The target was Si:dkey-33c12.4 from Percomorphaceae, possibly a single domain of the protein.

Target sequence: VIQLDEAFVNMGNRLAASGQYEKAVKCFTEAIKFNPKEFKLFGNRSLCFERLQQYESALTDADVALSMEPNWIKGLFRKGKALCGLKRYYEASLIYKEVLRLESTKKTKV

Starting binder sequence: MKKETKKEAKKLAKKVLKKAKKILEETGSPDIVDVDIVDPEEDEPVLVFAADDNPELDKLKDEAREEFRKLIKKLN

Predicted structure:
């Protein structure tokens, strides 16, 4: 039996790397059906939505990812980007402060 | 941040992102990377990477942050 979830993730990553964000969104959406608890898929889809200027969708996916991994730096970055696209700059600034804080503690953490 | 500084900072971030994508492509990494400038206190902008931990990017990150810091300092 083919691993369809793995194939959709691989294709989504390849399409996103080549800038084909609409197609990448479709692939990550299919991958999520197979692995709805894999927070990185929501983070990847959030990036694609942000690049498509679909900022509400980008924010929603970033929040889903962060509900699973609250201190995931890439997830916070995705949320900050979505908020900036929505012109919610104060909220974005709070998120970026947390990103910078976590980057600082990562430097000292074993 | 001044308009000219913002323009030059964005130019640097784009250059750094392009380099990061090339490194990830050459090393076969599936990571989807992004680079941006954040200034949450409207005080001192910082270059931030949205990337998985990857030793192949460490040198680029260090060099880019240093170049960025010099750029901001030079342009005030």
């Amino acid at each position: 039996v083919i691993q369809l979830d793995e194939a959709f993730v691989n294709m989504g990553n390849r399409l996103a790397a080549s800038g084909q964000y609409e197609k990448a969104v479709k692939c990550f959406t299919e991958a999520i059906k197979f692995n709805p608890k894999e927070f990185k898929l929501f983070g990847n889809r959030s990036l694609c939505f942000e690049r498509l200027q679909q900022y509400e969708s980008a924010l929603t996916d970033a929040d889903v990812a962060l509900s699973m991994e609250p201190n995931w730096i890439k997830g916070l970055f995705r949320k900050g980007k979505a908020l900036c696209g929505l012109k919610r700059y104060y909220e974005a600034s709070l998120i970026y402060k947390e990103v910078l804080r976590l980057e600082s503690t990562k430097k000292t953490k074993v | 941040m001044k308009k000219e500084t913002k323009k030059e900072a964005k130019k640097l971030a784009k250059k750094v992102l392009k380099k990061a994508k090339k490194i990830l492509e050459e090393t076969g990494s599936p990571d989807i990377v992004d680079v941006d400038i954040v200034d949450p206190e409207e005080d001192e902008p910082v270059l931030v990477f949205a990337a998985d931990d990857n030793p192949e990017l460490d040198k680029l990150k260090d060099e880019a942050r240093e170049e960025f810091r010099k750029l901001i300092k030079k342009l005030n």

All structures and effects on binding described here were predicted by computer, not measured.

## Variant 1: D31W and A50Y

With D31W and A50Y, the binder scored far below the starting design. Its loop residue D31 had formed a salt bridge with target K74, while A50, on the second strand, had packed against target F77. The variant had no reliable bound structure, so lost charge and added bulk were both possible causes.

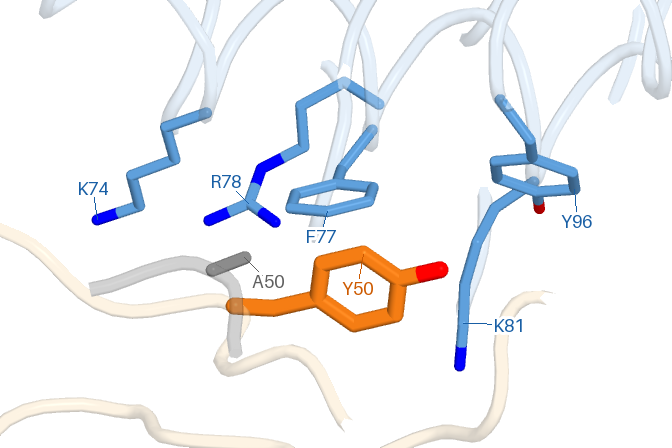
A50Y near target K74, F77 and R78, with the old side chain gray, the new one orange and target residues blue. Here and below, any dashes link polar atoms that lie close in one sampled model; only those that persist from model to model count as bonds in the text.

## Variant 2: D34V and D36F

Changing the first strand with D34V and D36F gave a much weaker predicted binder. Both aspartates had touched target F77 and paired with target K81, and D34 had also paired with target R51. No convincing complex emerged, plausibly because hydrophobic side chains could not balance those positive charges.

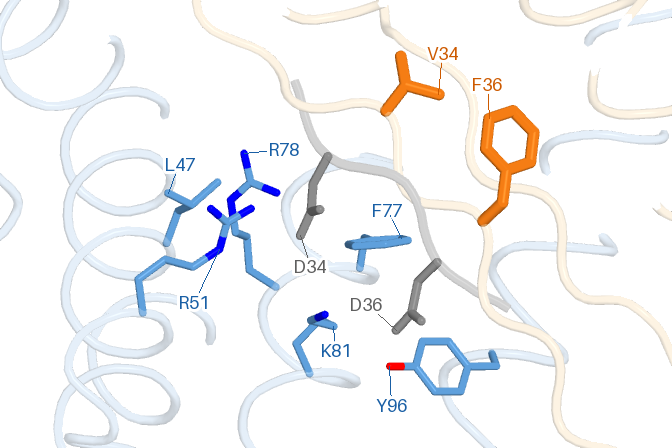
D34V and D36F overlaid on the earlier pose, near target R51, F77 and K81.

## Variant 3: D34E and A51W

The variant carrying D34E and A51W scored level with the starting design, which was retained. The longer glutamate kept the salt bridges to target R51 and K81, added another to R78 and avoided the like charge of E50, without any net benefit. Binder loop position 51 only grazed target K74, whether alanine or tryptophan.

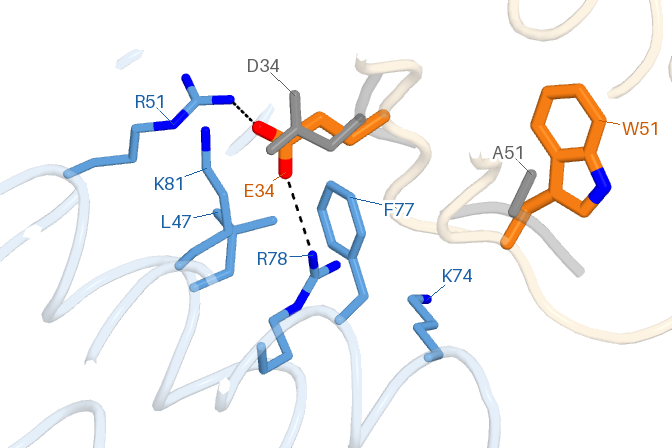
D34E and A51W beside target R51, K74, R78 and K81.

## Variant 4: L17M and D31Q

L17M with D31Q was expected to bind more weakly than the starting design. In the binder's first helix, methionine lost the leucine's faint contact with target R51. Glutamine reduced the salt bridge with target K74 to a hydrogen bond, the likelier cost, and a new hydrogen bond from binder D52 to target W72 did not compensate.

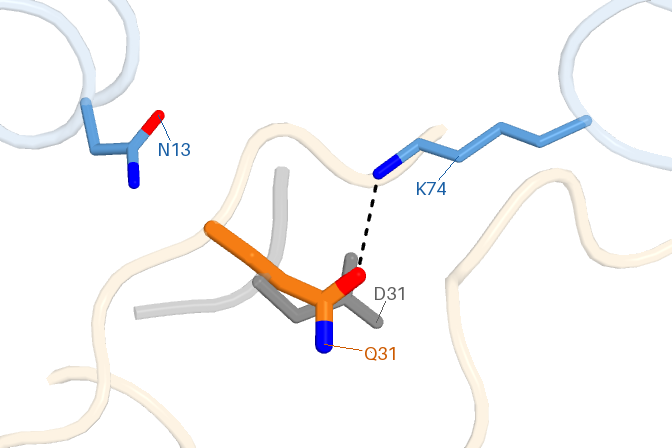
D31Q with target N13 and K74.

## Variant 5: D34R and A51Q

After D34R and A51Q, the design scored far lower and could not be placed confidently on the target. Binder A51 had made little contact, but D34 had paired with target R51 and K81. An arginine there would probably have been repelled by both.

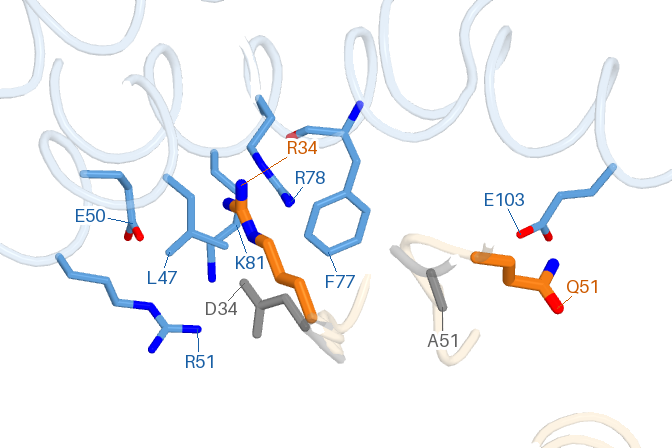
D34R and A51Q overlaid on the earlier pose, near target R51, R78 and K81.

## Variant 6: P30H

P30H left the score essentially unchanged. Proline and histidine alike only brushed target N13 from the binder's loop, so the change offered little to gain or lose. The starting design remained the best design so far.

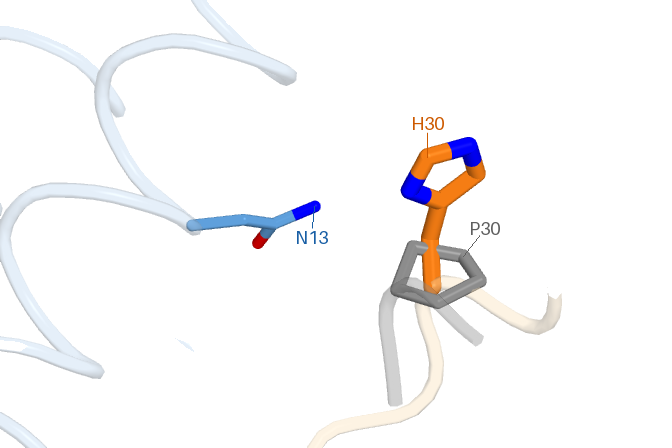
P30H next to target N13.

## Variant 7: K21E and I32V

Together, K21E and I32V scored above the starting design and became the best design so far. In the loop, valine gave up the isoleucine's contact with target F28 but still packed against N13, N44 and L47. Its backbone now hydrogen-bonded to target K74 as well as R78, suggesting that the smaller side chain let the loop settle better.

Binder E21, in the first helix, just reached target A17, where the lysine had made no lasting contact. Binder R65 lost its salt bridge to target E103. Neither change was tested alone, so the credit could not be divided.

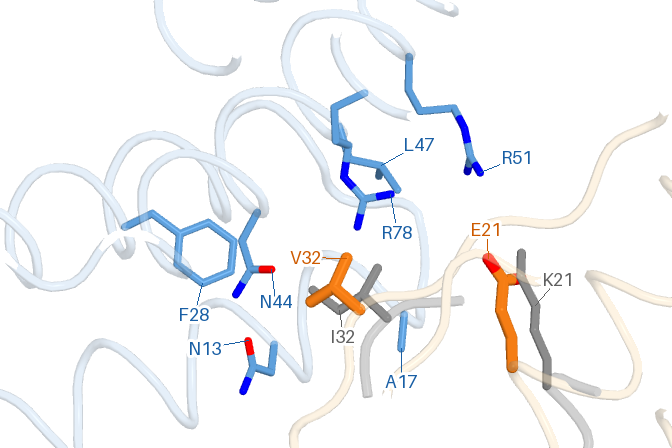
I32V and K21E with target N13, A17, F28, N44, L47 and R78.

## Variant 8: P45I and V48M

Adding P45I and V48M on the second strand produced a stronger predicted binder, and both were carried forward. Binder V48 had packed only against target F77, whereas the long, flexible methionine also reached V99 and L100. Fuller coverage of this hydrophobic patch was the likely benefit, although position 45, which made no steady contact in either form, might have helped indirectly.

Elsewhere, binder D52 gained a salt bridge to target K40, while binder V38 and P40 lost some packing.

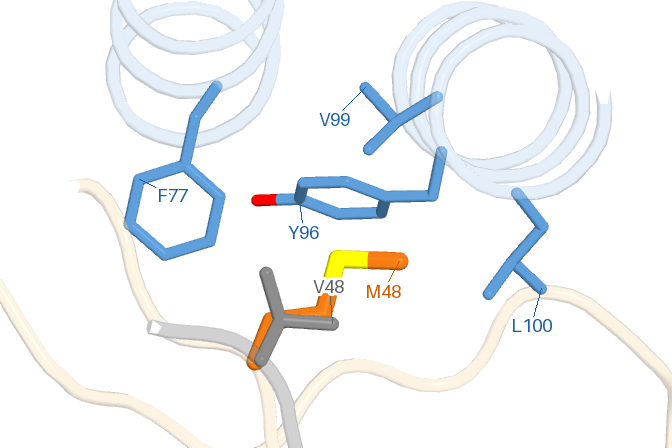
V48M against target F77, Y96, V99 and L100.

## Variant 9: D31G and D36F

D31G combined with D36F scored far below the best design so far. The changes removed the aspartates that had paired with target K74 and K81, and no dependable complex was predicted. As in variants 1, 2 and 4, removing acidic partners of these lysines appeared costly.

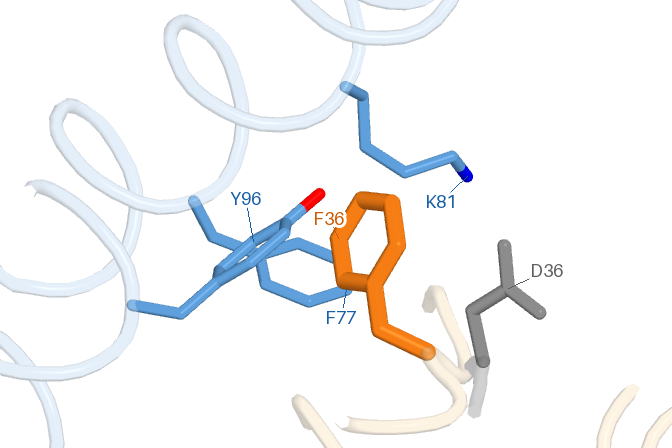
D36F overlaid on the earlier pose, near target F77, K81 and Y96.

## Variant 10: P40I

The single change P40I was expected to make a stronger binder, and it was kept. Proline on the first strand had packed against target Y96 and L100; isoleucine held those contacts and added K97. Its branched hydrocarbon probably fitted better against these residues, including the nonpolar stem of the lysine. The gain came even though binder D52 lost its salt bridge to target K40.

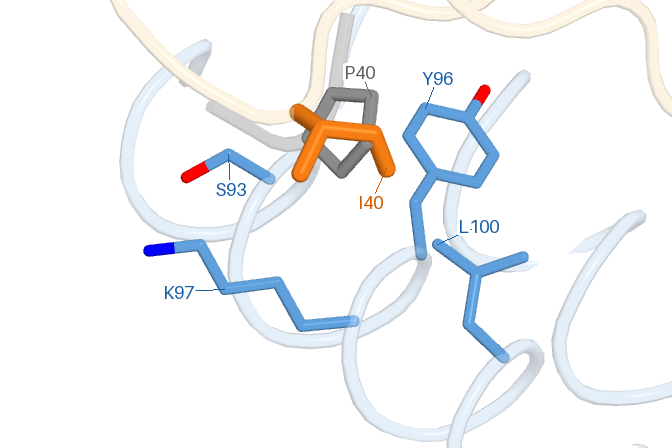
P40I with target S93, Y96, K97 and L100.

## Variant 11: P30L and A50S

With P30L and A50S, the score fell far below that of the best design so far. Leucine preserved the backbone hydrogen bond that binder P30 by then made to target N13. Serine still packed against target F77 and added a hydrogen bond to R78. These contacts did not explain the drop.

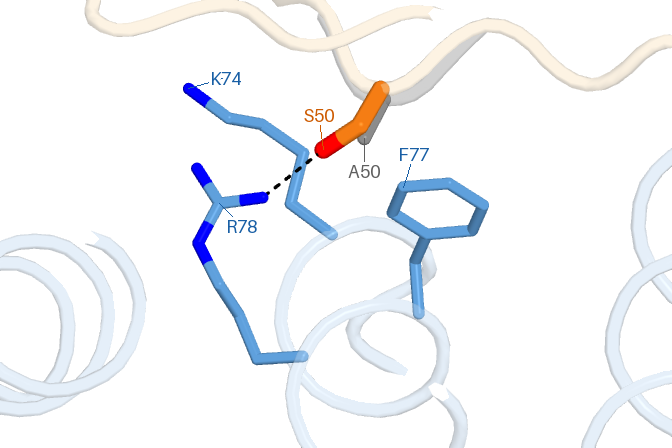
A50S beside target K74, F77 and R78.

## Variant 12: V32E

V32E alone gave a much weaker predicted binder. The valine's packing against target N13, N44 and L47 disappeared, as did its backbone hydrogen bond to R78, leaving only the one to K74. Neighboring binder residues P30 and D34 also lost contacts. Despite the positive charges nearby, this spot seemed to need a nonpolar side chain.

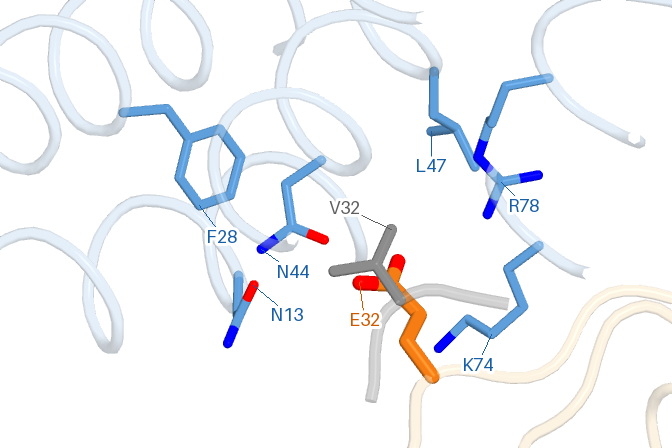
V32E among target N13, N44, L47, K74 and R78.

## Variant 13: P30F and V32D

The pair P30F and V32D scored far below the best design so far. Phenylalanine packed against target A17, but the backbone hydrogen bond to N13 was lost. Aspartate formed a salt bridge with target K74 while surrendering the valine's packing and its bond to R78. As with V32E, charge appeared a poor substitute for nonpolar fit.

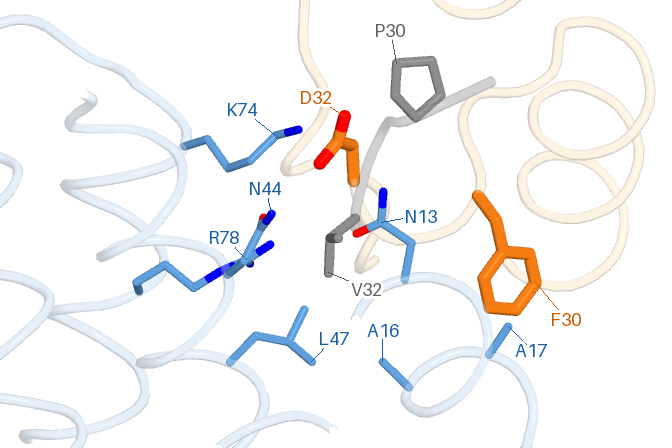
V32D and P30F near target N13, A17, L47 and K74.

## Variant 14: V38M and D52N

A much weaker binder was predicted for V38M with D52N. On the first strand, methionine extended the valine's contact with target Y96 to F77 and K81, but binder D34 lost its salt bridge to K81. In the loop, asparagine rested against target K40 in place of the aspartate's salt bridge to K74. Backbone hydrogen bonds from binder P30 and V32 were lost too, and these polar losses may have outweighed the added packing.

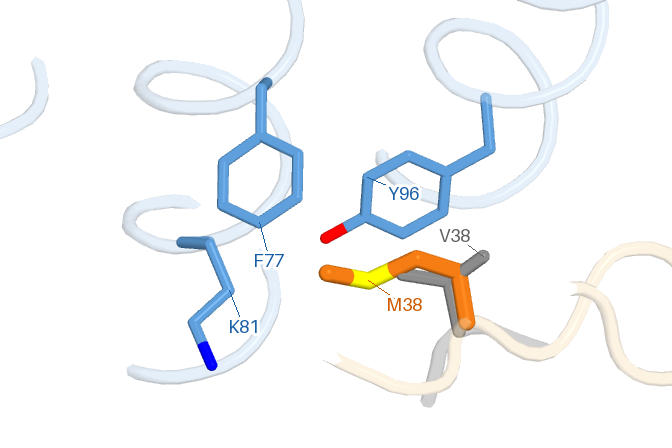
V38M against target F77, K81 and Y96.

## Variant 15: V38G and A50D

V38G and A50D together scored far lower than the best design so far. Glycine all but lost contact with target Y96, and binder M48 no longer packed against target L100. The aspartate gained a salt bridge to target R78 and pressed against K74 and F77. Thinner hydrophobic packing or a partly buried charge could have been responsible.

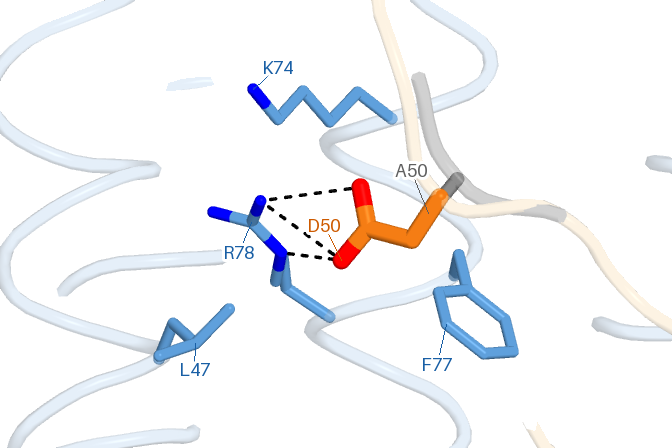
A50D with target K74, F77 and R78.

## Variant 16: V32I and D52V

Combining V32I with D52V gave a far lower score and no trustworthy bound structure. Isoleucine had been accommodated at binder position 32 in the starting design, so suspicion fell mainly on D52V, which removed a salt bridge to target K74.

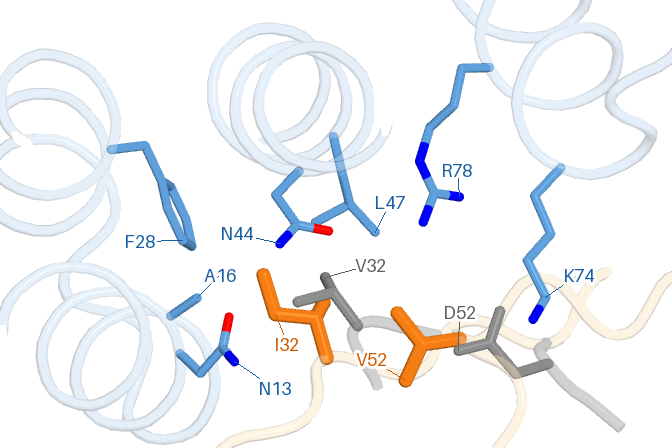
V32I and D52V overlaid on the earlier pose, near target N44, L47 and K74.

## Variant 17: D34E and A50S

With D34E and A50S, the design was expected to bind much more weakly. Glutamate kept the salt bridge to target R51, exchanged K81 for R78 and lost contact with L47. Serine still touched target F77, but binder V32 lost much of its packing and its hydrogen bond to R78. D34E had been tolerated in variant 3, whereas both variants with A50S fared badly, which implicated the serine without isolating it.

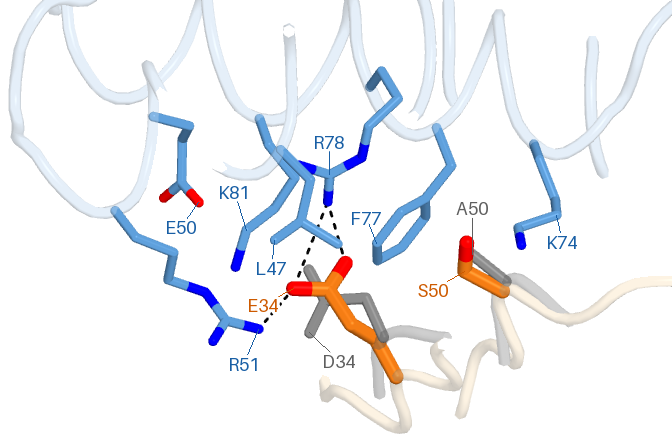
D34E and A50S near target L47, R51, F77, R78 and K81.

## The final design and the target's preferences

The best design overall was variant 10, which carried K21E, I32V, P40I, P45I and V48M and scored far above the starting design, with a confidently predicted interface.

Final binder sequence: MKKETKKEAKKLAKKVLKKAEKILEETGSPDVVDVDIVDIEEDEIVLMFAADDNPELDKLKDEAREEFRKLIKKLN

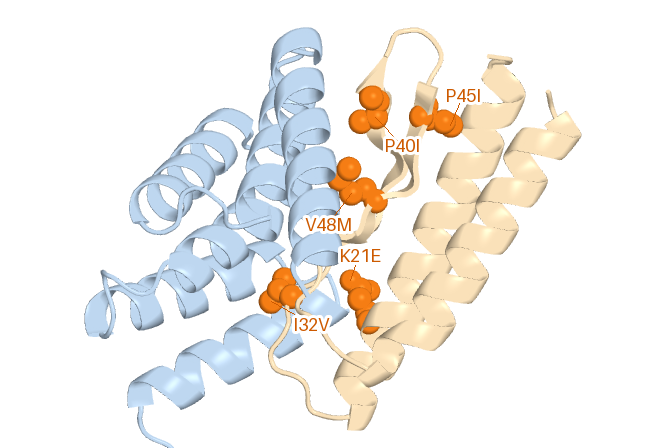
The final complex, with the target pale blue, the binder pale orange and side chains that differ from the start as orange spheres.

The predictions favored acidic binder residues facing the target's positive charges: D31 and D52 for K74, D34 for R51 and K81, and D36 for K81. Binder E41 and D53 also paired with target K97 and K106, but were never varied.

Nonpolar side chains were favored at two sites. Binder V32 fitted against target N13, N44 and L47, with its backbone bonded to K74 and R78. Binder V38, I40, V46, M48 and A50 covered the surface formed by target F77, Y96, V99 and L100, where isoleucine at 40 improved the score and methionine at 48 probably helped.

The predictions argued against an acidic residue at binder position 32. They also disfavored removing the charges at 31, 34, 36 and 52, or replacing V38 or the small A50, although that evidence came from paired changes. An extra salt bridge was no guarantee of a better score, particularly when existing packing was lost.